# An antibody Fv against an Smr domain-containing protein

The starting design is an antibody Fv that sits along a helix and the adjoining strand of its target, an Smr domain-containing protein from Acidobacteriota. Every structure and binding effect here is predicted by computer, not measured in a laboratory.

Target: MSLTIKTVNLKSDMPSVEEALQRLARELAIARKENVTLLKIIHGYGSTGAGGDIRIAVQRRLHDQIQEGQVRGCIFGENWSKTDDTTWRLLQAHSELKSDPHLGRRNQGITVVLL

Starting design: VH: EVQLVESGGGLVQPGGSLRLSCAASGFTFSDYIMHWVRQAPGKGLEWVASISTRRGTTYYADSVKGRFTISADTSKNTAYLQMNSLRAEDTAVYYCARIDPSKNITFFVYWGQGTLVTVSS VL: DIQMTQSPSSLSASVGDRVTITCRASQSIGDWLAWYQQKPGKAPKLLIYSASNLQSGVPSRFSGSRSGTDFTLTISSLQPEDFATYYCQQNLGTIFTFGQGTKVEIK

A model of the two together, with the target as the first chain:
């Protein structure tokens, strides 16, 4: 299976949670049309404020998408590392991912979506 | 620990009705889609119905559309399958089931023990 | 409708044999396929998900693979506890379709 990676930023221009979710829906639809296999979502995080709310809402929506059969799964940025079972299996199938700059960084501001 | 417990099975005449329950524990019920899968004696597995407990969206197999209604009561952590206009071919063990999205598993990891519905004169 | 055609419907094998069960989808489903094991009187147990991923707690003698629309479950060395019926299942979208099942009998 060829690997097609796309990165999208849902946090640019300081959107509301609703605006971020609308962007997520659009970007998932585009990614499916483009046969993207791995969609990296930048949603931000924070101890307080809109960044944390966007992260929670996006991750909850993706949880629903997994159950609705729309995505295969997701890997939260803190688990985007060789020690995570899903990440490890993905790295074994696609060794080029070992050079990804987010790998092992435990970046809570991203989520990796498996399409 | 995730637990699913079905109840409400029994003997019923053709044309009759029965309501099955799936009592859930060990997880946040409103975060998950609940599913019913049945198996006629000596036969294979057949998916029956699903409900999003958060959104209330329902899905049905063609074989049961119009006769069965899936519902959920989040205050009781329970999914229900209301079965009306029962036929002999509805005789089966009915399982409730759930996937494991937290581990990126989109197939049925958790199953109840099943409850038997017998539709017979 | 996506139909899943499982073969064989039954087989007999000896302990230690390599056993292969095939499931064919009527159209492309990618890797959206699982394998279940079911013993009499018990609920099904997930073995393989997403065509080739081994579920936690499942022995490594079980493996899954895909070639186009053909999916294979392999038991590399059959054990007495593997006497069971095996089902494939697709879940593309919101509709789930199971294969008819393959009964594995130990000679």
């Amino acid at each position: 299976m060829s690997l097609t990676i796309k990165t999208v930023n849902l946090k640019s221009d300081m959107p509301s949670v609703e605006e971020a979710l609308q962007r997520l829906a659009r970007e998932l639809a585009i990614a499916r049309k483009e046969n993207v296999t791995l969609l990296k979502i930048i949603h931000g995080y924070g101890s307080t404020g809109a960044g944390g709310d966007i992260r929670i809402a996006v991750q909850r929506r993706l949880h629903d998408q997994i159950q609705e059969g729309q995505v295969r799964g997701c890997i939260f940025g803190e688990n985007w590392s060789k020690t995570d079972d899903t990440t490890w299996r993905l790295l074994q199938a696609h060794s080029e991912l070992k050079s990804d700059p987010h790998l092992g960084r435990r970046n809570q501001g991203i989520t990796v979506v498996l399409l | 620990e995730v637990q699913l417990v079905e109840s409400g099975g029994g003997l019923v005449q053709p044309g009759g009705s029965l309501r099955l329950s799936c009592a859930a524990s060990g997880f946040t019920f409103s975060d998950y889609i609940m599913h019913w899968v049945r198996q006629a004696p000596g036969k294979g597995l057949e998916w029956v119905a699903s409900i999003s407990t958060r959104r209330g969206t329902t899905y049905y197999a063609d074989s049961v559309k119009g006769r069965f209604t899936i519902s959920a009561d989040t205050s009781k952590n329970t999914a229900y399958l209301q079965m009306n206009s029962l036929r002999a071919e509805d005789t089966a063990v009915y399982y409730c089931a759930r996937i494991d999205p937290s581990k990126n598993i989109t197939f049925f990891v958790y199953w109840g023990q099943g409850t038997l519905v017998t539709v017979s004169s | 409708d996506i139909q899943m055609t499982q073969s064989p419907s039954s087989l007999s094998a000896s302990v230690g044999d390599r056993v292969t069960i095939t499931c064919r989808a009527s159209q492309s489903i990618g890797d959206w396929l699982a394998w279940y094991q079911q013993k009499p009187g018990k609920a099904p147990k997930l073995l393989i998900y997403s065509a080739s991923n081994l579920q936690s707690g499942v022995p490594s003698r079980f493996s899954g693979s895909r070639s186009g629309t053909d999916f294979t479950l392999t038991i590399s060395s059959l054990q007495p506890e593997d006497f069971a019926t095996y089902y494939c299942q697709q879940n593309l979208g919101t509709i789930f379709t199971f294969g008819q099942g393959t009964k594995v009998e130990i000679k």

Numbering runs sequentially along each chain. H: marks the binder's heavy chain and L: its light chain, and residues without a prefix belong to the target.

On the helix, H:Tyr32 rests against His63, H:Ile33 and H:Ile99 against Gln67, H:Thr106 against Ile66, and H:Pro101 against all three. H:Arg54 and H:Arg55 form salt bridges with Asp64 and Glu68. Further along, H:Asn104 hydrogen-bonds to Thr86 and the Cys74 backbone, L:Trp32 lies near the start of the strand, and L:Tyr49 hydrogen-bonds to Arg89.

Each mutant is compared with the parent sequence, meaning the best design up to that point.

## The heavy chain at Gln67

Q: Does H:D31S improve complementarity at the interface?

A: No, predicted binding worsens sharply. H:Asp31, in CDR-H1, hydrogen-bonds to Gln67 through its backbone, whereas the serine mutant cannot be placed reliably on the target. Serine has the same backbone atoms to offer, so that contact does not explain the loss.

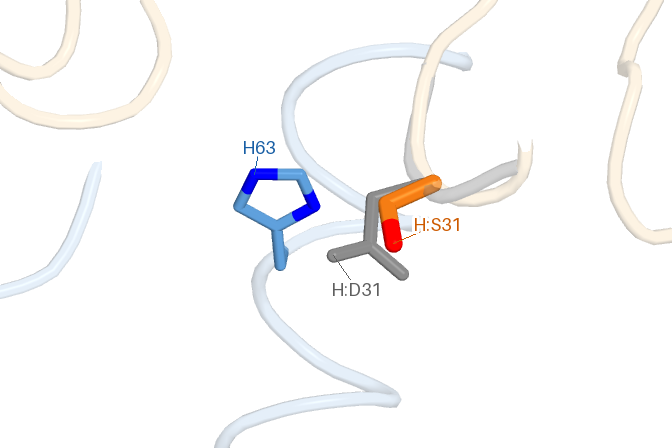
H:D31S near His63, laid onto the parent's pose, with the old side chain gray, the new one orange and target residues blue. Dashes in these pictures mark polar contacts in a single prediction; the text follows the consensus of the predictions, so the two can differ.

Q: What is the expected binding outcome of H:P101N?

A: Probably much diminished binding. The ring of H:Pro101, in CDR-H3, nestles against His63, Ile66 and Gln67, and with asparagine no convincing complex emerges. Proline is compact and nonpolar and restrains the backbone, so a flexible, polar replacement may sacrifice both fit and loop shape.

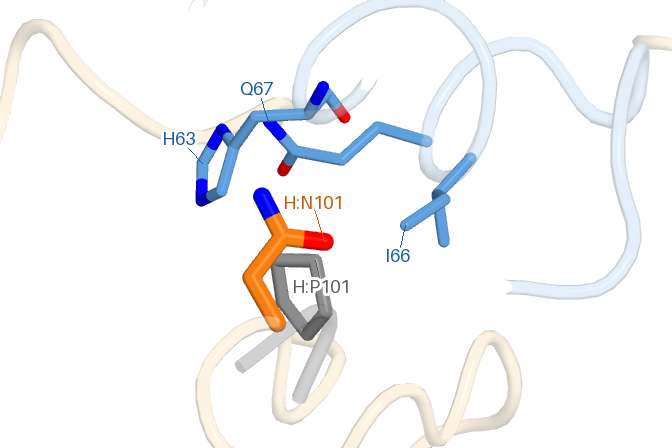
H:P101N laid onto the parent's pose, with His63, Ile66 and Gln67.

## CDR-L2 beside Arg89

Q: Is L:N53W something I'd regret ordering, binding-wise?

A: No, it is predicted to improve binding. L:Asn53 only grazes Arg89, while tryptophan lies against both Arg89 and Thr86. The L:Leu54 backbone gains a hydrogen bond to Arg89, and L:Tyr49 loses its own. A broad aromatic ring is a good partner for arginine's long chain and flat, charged tip, which plausibly accounts for the gain. L:N53W joins the parent sequence.

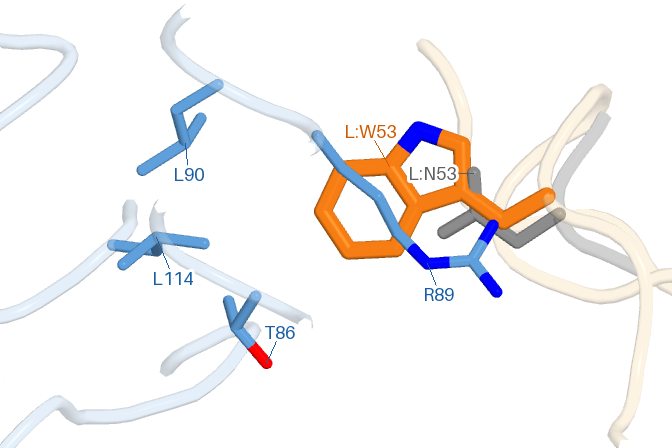
L:N53W with Thr86, Arg89, Leu90 and Leu114.

## CDR-H1 and CDR-H3 along the helix

Q: Is the H:I33K mutant predicted to bind more strongly?

A: No, it appears to bind far more weakly. In the parent, H:Ile33 makes a backbone hydrogen bond to Gln67 and presses against Gln67 and Glu68. Lysine might seem a natural partner for Glu68, but the mutant finds no dependable binding position. The site probably needs close nonpolar packing more than another charge.

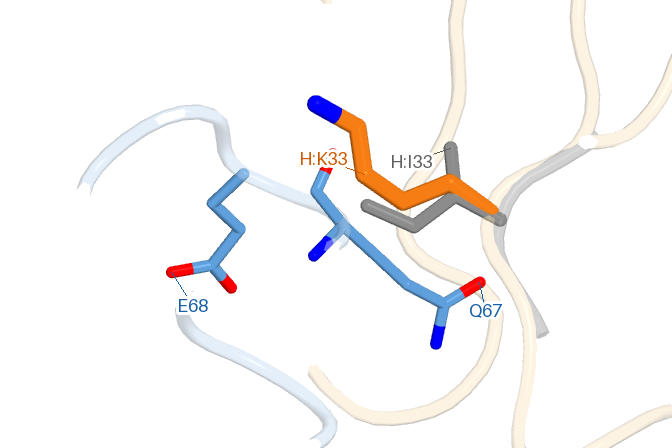
H:I33K laid onto the parent's pose, with Gln67 and Glu68.

Q: How does H:P101W bind compared with the parent sequence?

A: Much more weakly, according to the prediction. Proline's fit against His63, Ile66 and Gln67 gives way to an uncertain placement. Since both a polar residue and a large aromatic one fare badly, proline's particular shape seems to matter more than hydrophobicity alone.

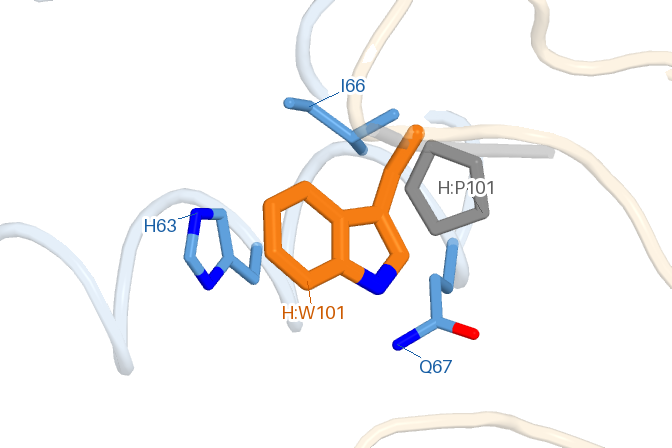
H:P101W with His63, Ile66 and Gln67.

Q: Does H:Y32P make the interface more complementary?

A: No, modelled binding is far worse. H:Tyr32 leans on His63, and the proline mutant yields no trustworthy arrangement. Losing the aromatic ring could be enough, although proline may also distort CDR-H1 between two residues whose backbones bond to Gln67.

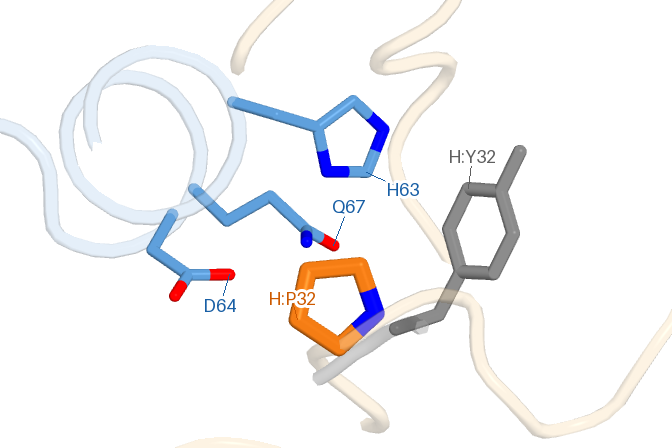
H:Y32P laid onto the parent's pose, with His63, Asp64 and Gln67.

Q: What should we expect from H:D31L?

A: Probably little change in binding. Leucine keeps aspartate's backbone hydrogen bond to Gln67, and H:Arg55 adds packing against Glu68. The negative charge at H:31 therefore looks dispensable, which leaves the serine result unexplained. The parent keeps aspartate.

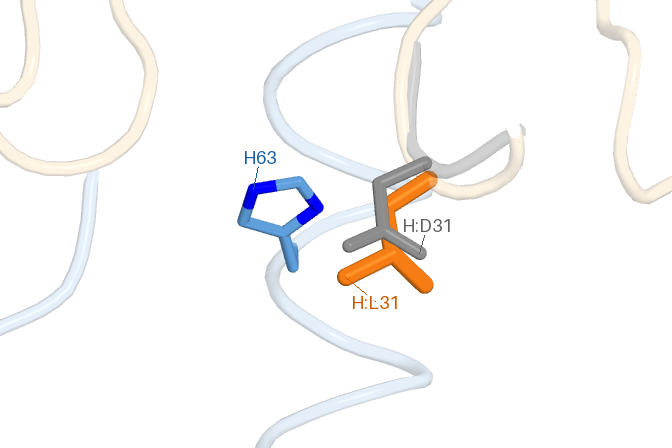
H:D31L beside His63.

## The light chain near Arg72

Q: Would I regret ordering L:W32R?

A: No, computed binding improves. L:Trp32, in CDR-L1, covers Gly69, Val71 and Arg72. Arginine gives up that packing and brings a positive charge close to Arg72. H:Thr106 also loses touch with Ile66, and L:Trp53 with Thr86. These changes would ordinarily look unfavorable, and they do not explain the gain. L:W32R is carried forward alongside L:N53W.

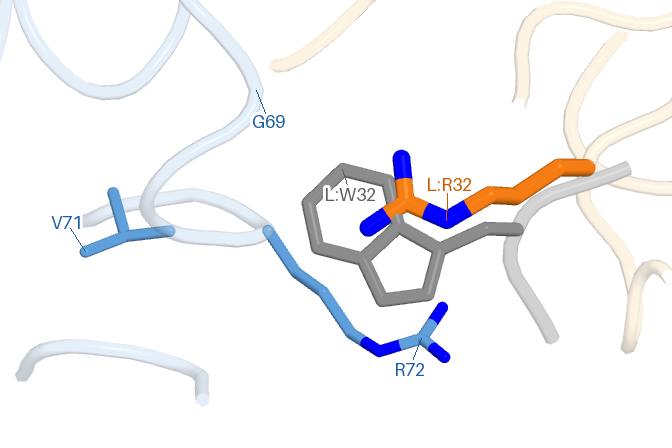
L:W32R with Gly69, Val71 and Arg72.

Q: Is L:S50I predicted to bind the target more strongly?

A: No, it appears far weaker. L:Ser50, in CDR-L2, has no lasting contact with the target, and isoleucine merely brushes Arg72. L:Arg32 gains a hydrogen bond to the Gly69 backbone, and L:Trp53 returns to Thr86, so the contacts offer no clear cause. A bulky, branched side chain may crowd the neighboring loops.

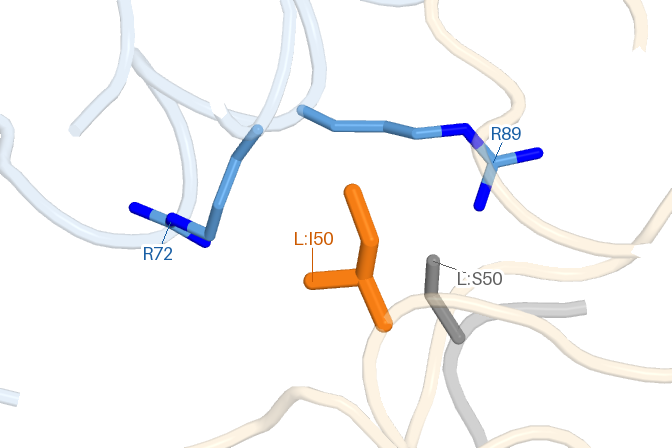
L:S50I with Arg72 and Arg89.

Q: How does L:S50A compare with the parent sequence?

A: It is predicted to bind about as well. Neither serine nor alanine holds a contact with the target. Taken with the isoleucine result, this suggests that small size matters here and the hydroxyl does not. Serine stays.

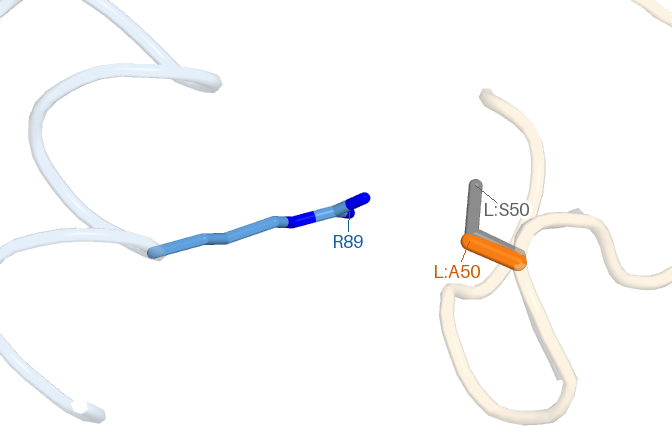
L:S50A near Arg89.

## The heavy-chain loops around His63

Q: Does H:S102E improve complementarity with the target?

A: Yes, predicted binding improves. H:Ser102, in CDR-H3, scarcely reaches His63, whereas glutamate forms a hydrogen bond with it. The longer side chain presumably spans the gap, and its carboxylate is a good acceptor for a histidine NH. H:S102E enters the parent sequence.

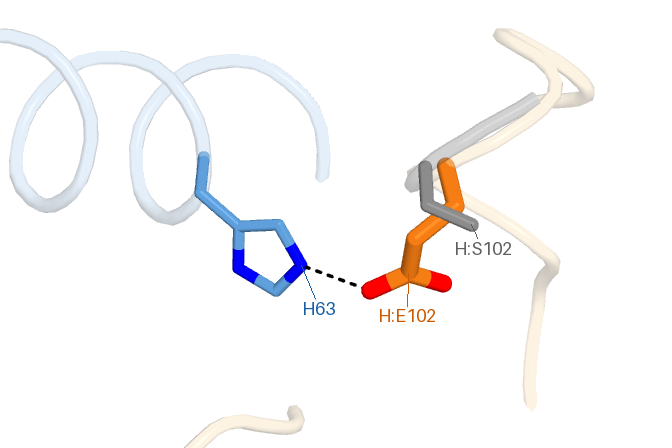
H:S102E with His63.

Q: What is the expected outcome of H:D31L now that the parent carries L:W32R and H:S102E?

A: Again, probably unchanged binding. The H:Asp31 backbone now bonds to His63 as well as Gln67, and leucine keeps only the Gln67 bond. Meanwhile H:Arg54 settles against Asp64 and H:Arg55 against Glu68, perhaps offsetting the loss. The mutation is not kept.

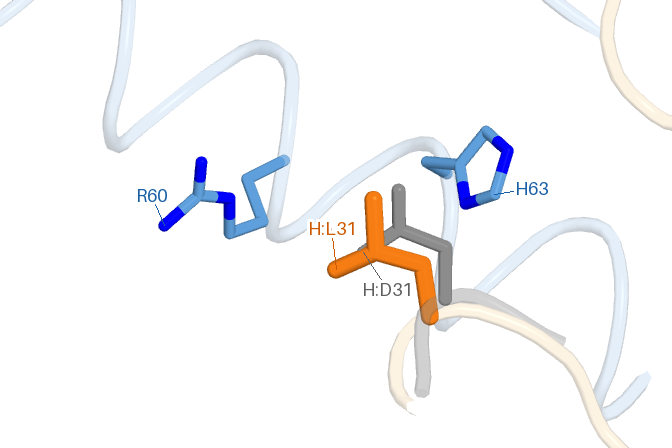
H:D31L with Arg60 and His63.

Q: Is H:P101F an order I'd regret?

A: Probably, since predicted binding gets much worse. Phenylalanine touches His63, Ile66 and Gln67, just as proline does, and L:Arg32 gains a hydrogen bond to the Gly69 backbone. However, His63 loses both its packing with H:Tyr32 and its hydrogen bond with H:Glu102. The larger ring may push these neighbors away, in keeping with a site shaped for proline.

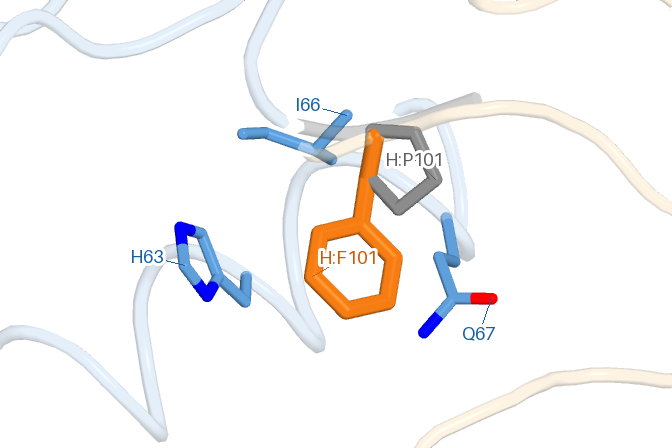
H:P101F with His63, Ile66 and Gln67.

Q: Is the H:D31Y mutant predicted to bind more strongly?

A: No, it appears comparable. Like leucine, tyrosine keeps the backbone hydrogen bond to Gln67 and drops the one to His63, while H:Arg55 gains packing against Asp64. A position that works through its backbone can evidently take quite different side chains, though serine remains the exception. Aspartate is retained.

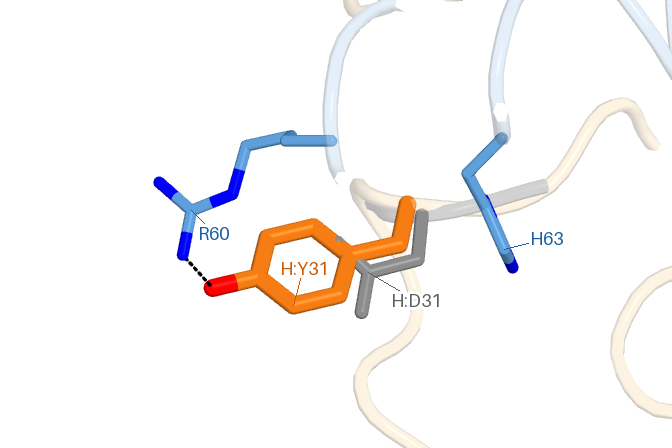
H:D31Y with Arg60 and His63.

Q: How does H:T53P bind relative to the parent sequence?

A: Much as the parent does, by prediction. Neither threonine nor proline at this CDR-H2 position engages the target consistently. The backbone bond from H:Asp31 to His63 disappears at no evident cost, suggesting again that it is a minor one. The parent keeps threonine.

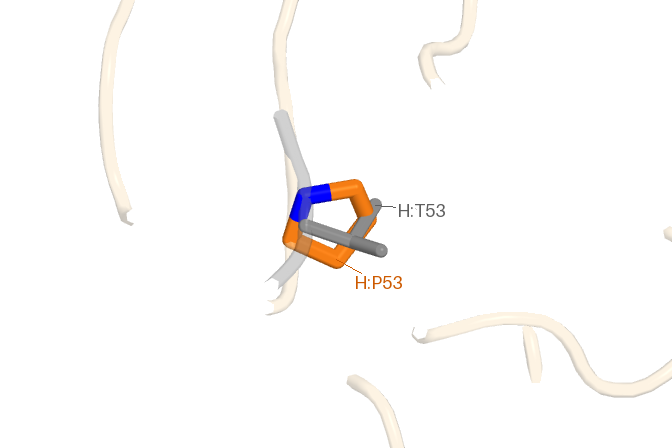
H:T53P, with no target residue close enough to be drawn.

Q: Does H:Y32E improve complementarity at the interface?

A: No, predicted binding falls steeply. Glutamate abandons tyrosine's packing on His63 and only skims Gln67. His63 also loses its hydrogen bonds with H:Asp31 and H:Glu102, H:Pro101 parts from Ile66, and H:Asp31 ends up near the similarly charged Asp64. New contacts from L:Arg32 to Gly69 and Arg72 do not compensate. With proline also faring badly here, the tyrosine ring seems to support the whole arrangement around His63.

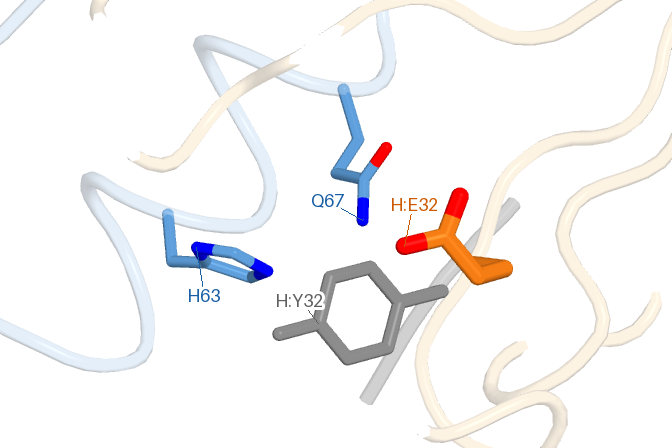
H:Y32E with His63 and Gln67.

## The interface as a whole

The best design carries L:N53W, L:W32R and H:S102E. It is predicted to bind far better than the starting design, and its interface is modelled with confidence.

Final design: VH: EVQLVESGGGLVQPGGSLRLSCAASGFTFSDYIMHWVRQAPGKGLEWVASISTRRGTTYYADSVKGRFTISADTSKNTAYLQMNSLRAEDTAVYYCARIDPEKNITFFVYWGQGTLVTVSS VL: DIQMTQSPSSLSASVGDRVTITCRASQSIGDRLAWYQQKPGKAPKLLIYSASWLQSGVPSRFSGSRSGTDFTLTISSLQPEDFATYYCQQNLGTIFTFGQGTKVEIK

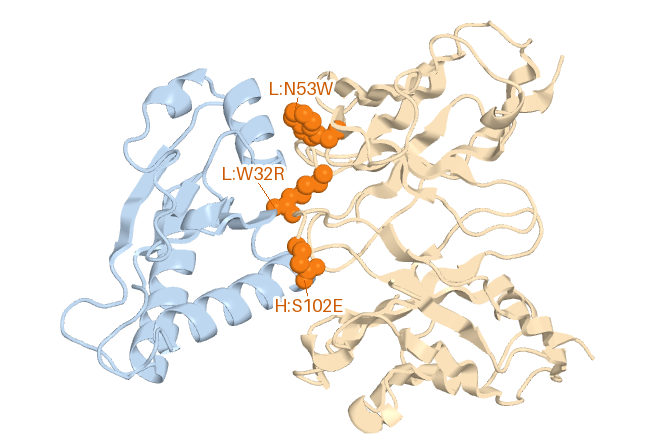
The final complex, with the target pale blue, the binder pale orange and the side chains that differ from the start as orange spheres.

What does this target want from a binder? The predictions favor a close fit on the helix face formed by His63, Ile66 and Gln67. That means an aromatic ring at H:32, nonpolar packing at H:33, proline at H:101 and a hydrogen-bond acceptor at H:102 long enough to reach His63. The salt bridges from H:Arg54 and H:Arg55 and the hydrogen bonds from H:Asn104 persist in the final model, but no mutant tests them.

On the light chain, the predictions favor a broad aromatic side chain at L:53 against Arg89, and a small one at L:50. Arg89 also has its hydrogen bond with L:Tyr49 again in the final model. Arginine is preferred to tryptophan at L:32 for reasons that remain unclear. Its neighbor L:Asp31 forms a salt bridge with Arg72 in that model, which may ease the repulsion between the arginines.

There is some latitude at H:31, which accepts leucine or tyrosine, and at H:53, which accepts proline. The predictions argue against replacing H:Pro101 or H:Tyr32, and against lysine at H:33, isoleucine at L:50 and serine at H:31.